Engineer: The target is the DNA/RNA-binding protein Alba from Methanoculleus marisnigri: MIKDNTVFVGNKPVMNYVLAVVTQFNNGAEEVAIKARGKAISRAVDTAEIALNRFLANVDKKEIFTSTEMIDTDTGKTNVSSIEIVLTHAK

The starting antibody Fv, with heavy (HC) and light (LC) chains each numbered sequentially, is: VH: EVQLVQSGAEVKKPGASVKVSCKASGYTFTSYYMHWVRQAPGQGLEWIGGIDPKDGKTVYRRKFQGRVTMTADTSTSTVYMELSSLRSEDTAVYYCARDIDWQGLDVWGQGTLVTVSS VL: DVQVTQSPSSLSASVGDRVTITCRSSQSDLLFLLLSDLSWYLHKPGKAPQLLIYEDDLRASGVPDRFSGSGSGTDFTLTISSLQPEDFATYYCMQTFSSRHTFGQGTKVEIK

The two are predicted to dock like this:
Amino acid sequence: MIKDNTVFVGNKPVMNYVLAVVTQFNNGAEEVAIKARGKAISRAVDTAEIALNRFLANVDKKEIFTSTEMIDTDTGKTNVSSIEIVLTHAK
Amino acid sequence: EVQLVQSGAEVKKPGASVKVSCKASGYTFTSYYMHWVRQAPGQGLEWIGGIDPKDGKTVYRRKFQGRVTMTADTSTSTVYMELSSLRSEDTAVYYCARDIDWQGLDVWGQGTLVTVSS
Amino acid sequence: DVQVTQSPSSLSASVGDRVTITCRSSQSDLLFLLLSDLSWYLHKPGKAPQLLIYEDDLRASGVPDRFSGSGSGTDFTLTISSLQPEDFATYYCMQTFSSRHTFGQGTKVEIK
Repeated sequence: MIKDNTVFVGNKPVMNYVLAVVTQFNNGAEEVAIKARGKAISRAVDTAEIALNRFLANVDKKEIFTSTEMIDTDTGKTNVSSIEIVLTHAK
Repeated sequence: EVQLVQSGAEVKKPGASVKVSCKASGYTFTSYYMHWVRQAPGQGLEWIGGIDPKDGKTVYRRKFQGRVTMTADTSTSTVYMELSSLRSEDTAVYYCARDIDWQGLDVWGQGTLVTVSS
Repeated sequence: DVQVTQSPSSLSASVGDRVTITCRSSQSDLLFLLLSDLSWYLHKPGKAPQLLIYEDDLRASGVPDRFSGSGSGTDFTLTISSLQPEDFATYYCMQTFSSRHTFGQGTKVEIK
């Protein structure tokens, strides 16, 4: 899903993603999505939790979606997990 | 193996439209964004836009807004790009490319030459 | 849209040379500095572009370790530590931010 307020978590320091989430809410976003695959999932969860527990007072909804995708590799098919964490600001 | 296979070359007159297809295989089609990139003769690469095949939502580079339409058919794992009101400067090789969550274009189609001439 | 400038536009080099290509973005706001990603591509005539580097400095699968990316924010560098015959090509950076991609104008690396 293409959204203006989506943070795709990769290998940057976790605080880059945390500050980006906080900045988007401070700029008036009502909803921010945090997405990751594979090993980056742990960092995505950390991003959401740090943002909620240390920076955001008025986020009242956290929805978590997971899925599995399959890709062909040199050694055959493999599964990759993905996550989307949607934080919604209460008004 | 992950593959993107595009439709064949097209020759068009100015003012016409062209629709190029890109068929994906070897991966979960709806889990990756698909983008279109072109290269005019003697020029560099130019990003046109992208589509999320899961829900059909698109983003276009502003210069193409109003002339480009991208669609996805999940039943055939195929993305389409239609460019209308063609001009001679639209002559280019058009590529589809799969995106790693807005981090890079890891798999590319073979390219489709579109020639616009009077 | 973000303006992305590569330097140089072309260069001539010999096999074994160390080659450095730079990429500079016009935007420097906070979200851009925090979230933008840079990737590097190799492109030869008649072939599709090939991803070399993504997320600023990560080497794509199958790419030799003579290719490395560095930099952050608005300034990035691709380095080829020892140029090989197959490395004569045109190289592009691509800046990614806010659901948009922007290519640099390209750097042609030619045999001296």

Analyst: All structures and outcomes here are computed predictions, with no experimental confirmation.

Engineer: What does the first step, HC D101->K, do?

Analyst: Predicted affinity holds level, so the baseline stays. In CDR-H3, aspartate rests against target F8 and forms a salt bridge with target R37. Lysine pairs with target E69 instead, perhaps trading one charge pair for another.

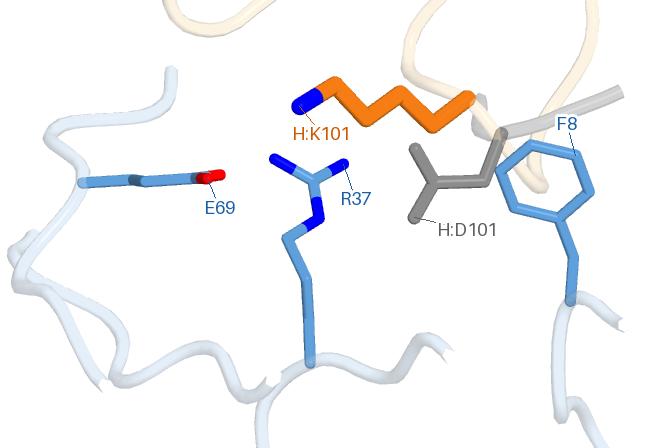
HC D101->K, with the old side chain gray, the new one orange, and target F8, R37 and E69 blue. Only one of the repeated predictions is pictured each time, with dashes for its possible hydrogen bonds; the text goes by what most predictions agree on, which may be fewer bonds.

Engineer: And HC D101->Y with HC W102->F?

Analyst: The calculation has no preference, and neither is kept. Tyrosine loses the salt bridge but lies against target F8, K35 and R37 and hydrogen-bonds to E69. Phenylalanine, like tryptophan, covers the hydrophobic target residues I2 and F8.

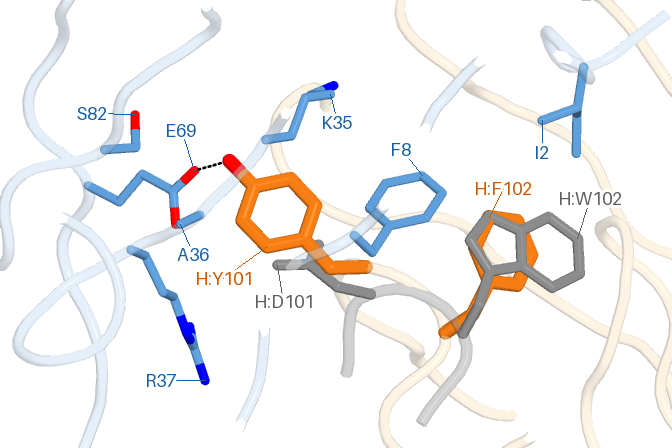
HC D101->Y and W102->F with target I2, F8, K35, R37 and E69.

Engineer: What about LC D37->N with LC S98->R?

Analyst: Predicted affinity rises, and both enter the baseline. Asparagine gives up a CDR-L1 salt bridge to target K12. In CDR-L3, where serine had no steady partner, arginine reaches target D4. A positive charge beside that acid plausibly helps, though this step cannot separate the edits.

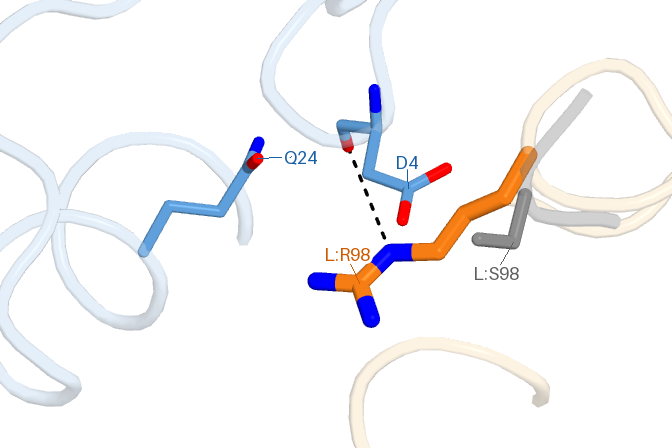
LC S98->R with target D4 and Q24.

Engineer: Next is HC D101->N with LC R98->K.

Analyst: The pair is disfavored by the calculation and dropped. Asparagine still touches target F8 and R37 but cannot form the salt bridge, while lysine stays against target D4 as arginine did. Either edit, or their combination, could be responsible.

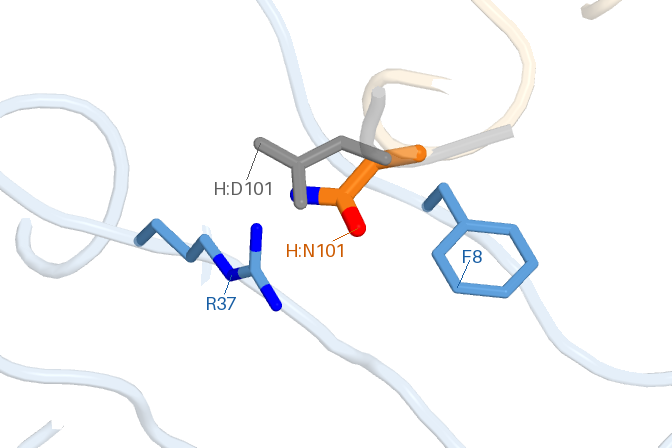
HC D101->N with target F8 and R37.

Engineer: And HC D101->N alone?

Analyst: Predicted affinity is about unchanged, and aspartate stays. The same salt bridge to target R37 disappears, so its loss alone seems insufficient to explain the previous step.

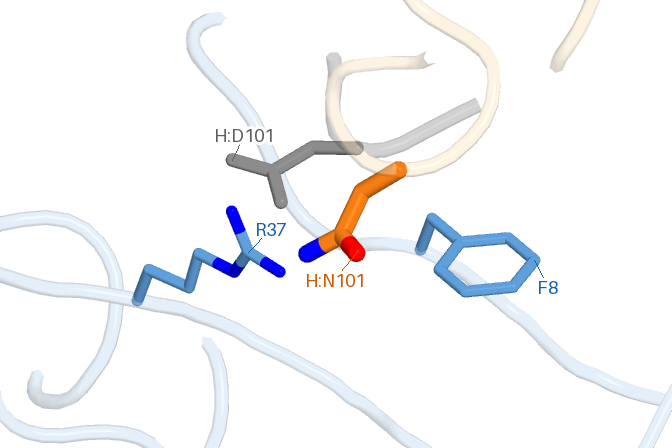
HC D101->N beside target F8 and R37.

Engineer: How do HC G50->L and LC L30->Q fare?

Analyst: They tie with the baseline in the calculation and are left out. Leucine in CDR-H2 settles against target I2, which glycine only grazed, while LC position 30 merely brushes target T23 either way. Contacts lost elsewhere, with target N16 and Y17, may offset the added packing.

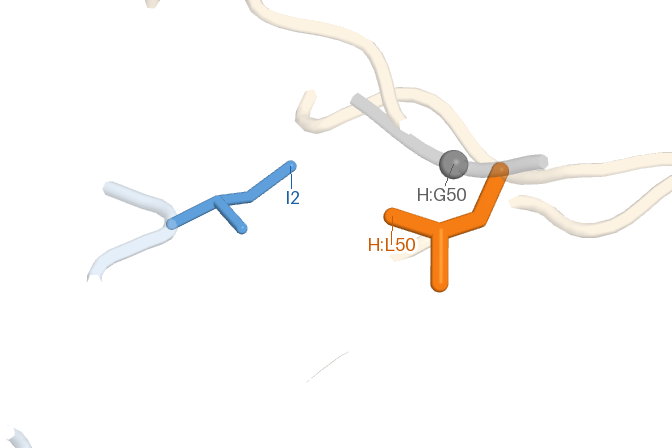
HC G50->L with target I2.

Engineer: What of HC K57->E with HC Q103->M?

Analyst: This step is favored by the calculation, and both carry forward. Lysine in CDR-H2 hardly reached target I2, whereas glutamate hydrogen-bonds to its backbone. In CDR-H3, methionine lays a nonpolar chain over target F8 and G10, where glutamine had no lasting contact. Either could contribute.

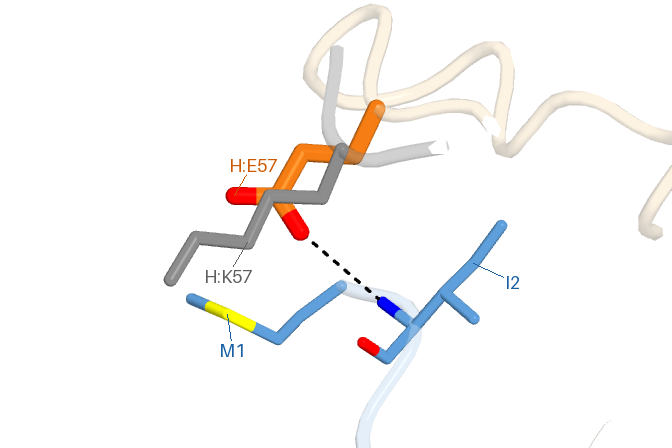
HC K57->E with target M1 and I2.

Engineer: Now LC R98->K by itself?

Analyst: The prediction barely moves, and arginine remains. Both positive side chains sit against target D4. Each half of the fourth step is thus tolerated alone, although this half is judged on a newer baseline.

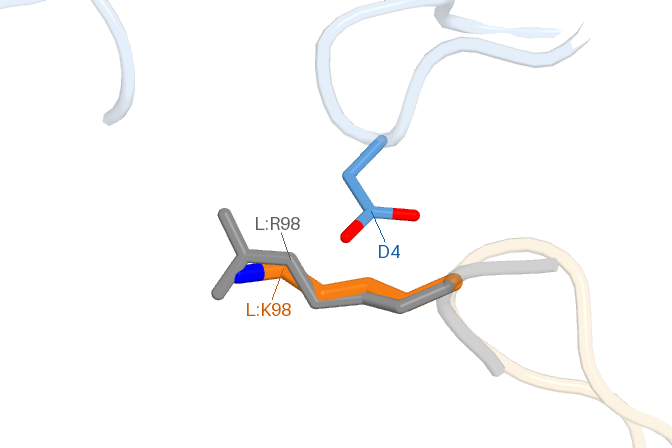
LC R98->K with target D4.

Engineer: What happens with HC M103->G?

Analyst: Predicted affinity stays level, so methionine is retained. Glycine gives up the packing against target F8 and G10. That hints that HC E57 mattered more in the earlier pair, though new contacts, such as HC W102 with target T6, may compensate here.

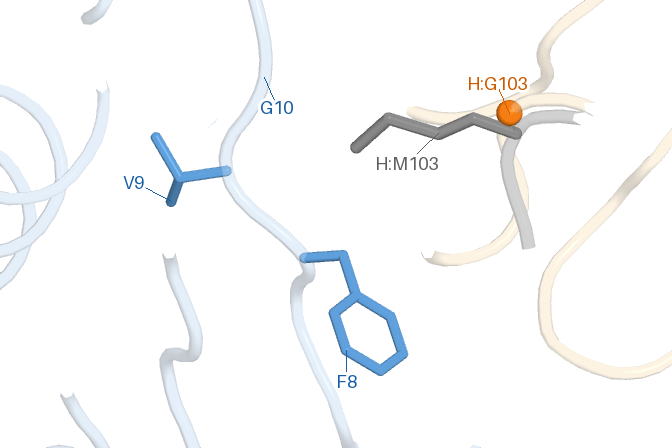
HC M103->G with target F8, V9 and G10.

Engineer: And HC Y33->D?

Analyst: The calculation favors it, and it joins the baseline. Tyrosine in CDR-H1 leaned on target I2 and F8 and hydrogen-bonded to the M1 backbone. Aspartate keeps that bond and sits against target M1, which HC W102 now also engages, while HC E57 loses its bond to target I2. A small acid may suit the target's positively charged amino terminus and leave room for the tryptophan.

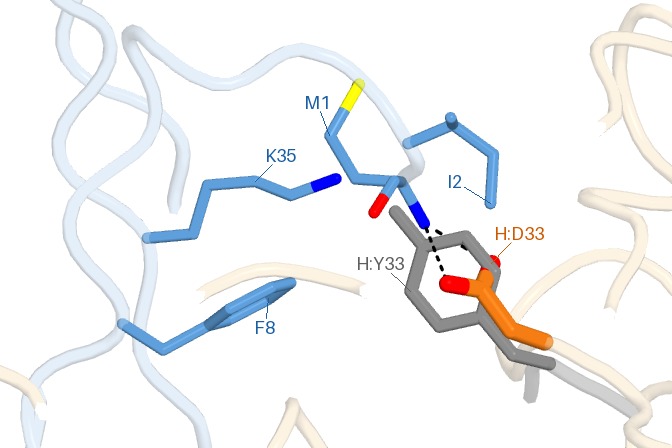
HC Y33->D with target M1, I2, F8 and K35.

Engineer: Then HC E57->W with HC W102->Y?

Analyst: No predicted gain or loss emerges, and neither is adopted. Position 57 shifts from target I2 to M1 and K3. At 102, tryptophan spanned target M1, I2, T6 and F8, but tyrosine keeps only F8. A new salt bridge between HC D33 and target K3 may help balance this.

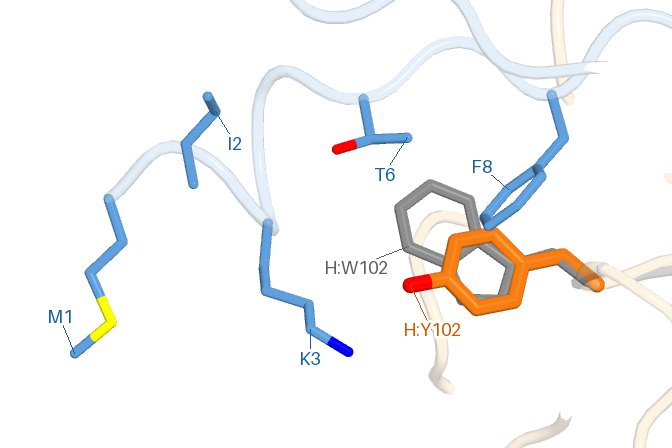
HC W102->Y with target M1, I2, K3, T6 and F8.

Engineer: What does HC W102->S do?

Analyst: It comes out even in the calculation, so tryptophan stays. Serine loses nearly all those contacts and only skims target F8. The target's terminus appears adaptable, since its K3 now pairs with HC D52 and its M1 bonds to HC E57.

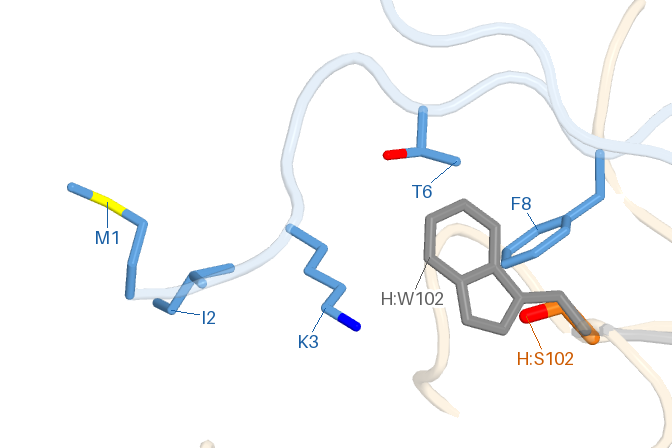
HC W102->S with target M1, I2, K3, T6 and F8.

Engineer: How about LC R98->Q?

Analyst: Predicted affinity is much the same, and the baseline stands. By now arginine has a salt bridge to target D4. Glutamine loses it but preserves the packing and the hydrogen bond to that residue's backbone, suggesting that reach and polarity suffice without charge.

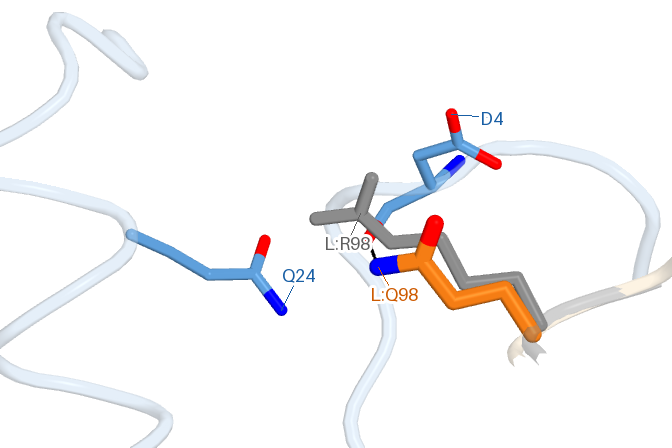
LC R98->Q with target D4 and Q24.

Engineer: And HC D33->L with HC M103->I?

Analyst: Predicted affinity falls sharply, and both are discarded. Leucine still touches target M1, but its side chain cannot make the hydrogen bond that aspartate and tyrosine shared. Isoleucine loses methionine's contact with target F8. Since glycine was tolerated at 103, position 33 is the likelier cause, though branched isoleucine could carry its own cost.

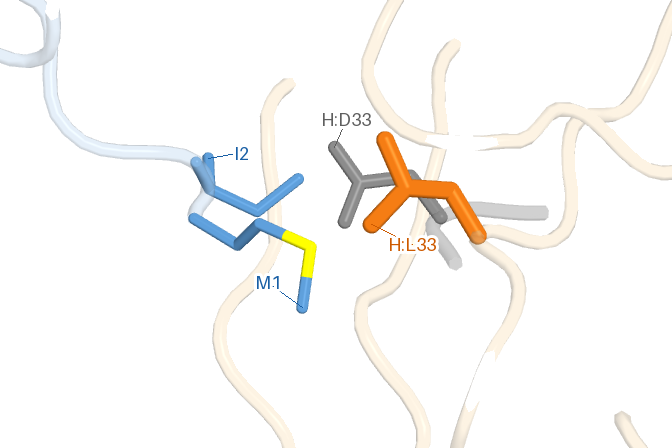
HC D33->L with target M1 and I2.

Engineer: Which design is best overall?

Analyst: The one carrying HC Y33->D, K57->E and Q103->M with LC D37->N and S98->R. Its modelled interface is confident, and its predicted affinity is far above the start's: VH: EVQLVQSGAEVKKPGASVKVSCKASGYTFTSYDMHWVRQAPGQGLEWIGGIDPKDGETVYRRKFQGRVTMTADTSTSTVYMELSSLRSEDTAVYYCARDIDWMGLDVWGQGTLVTVSS VL: DVQVTQSPSSLSASVGDRVTITCRSSQSDLLFLLLSNLSWYLHKPGKAPQLLIYEDDLRASGVPDRFSGSGSGTDFTLTISSLQPEDFATYYCMQTFRSRHTFGQGTKVEIK

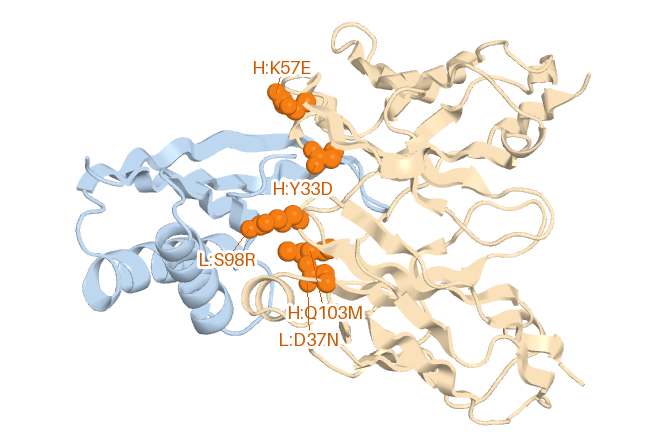
The final complex, with the target pale blue, the binder pale orange and the changed side chains as orange spheres.

Engineer: So what does this target want from a binder?

Analyst: The predictions favor hydrogen-bonding partners around the target's amino terminus, most clearly aspartate at HC 33. With less certainty, they favor glutamate at HC 57 and a long polar side chain at LC 98 that reaches target D4.

Unedited positions carry much of the remaining modelled interface, so their preferences are inferred from contacts alone. LC L31, L34 and L35 supply hydrophobic packing around target A20, acidic LC D56 pairs with target K12, and HC G26 and T28 make backbone bonds to the target strand at D72 and M70.

HC 101 and 102 accept varied side chains despite their contacts, and extra bulk at HC 50 shows no predicted benefit in its one pairing. The calculation argues against combining HC N101 with LC K98 and, most strongly, against HC L33 with HC I103.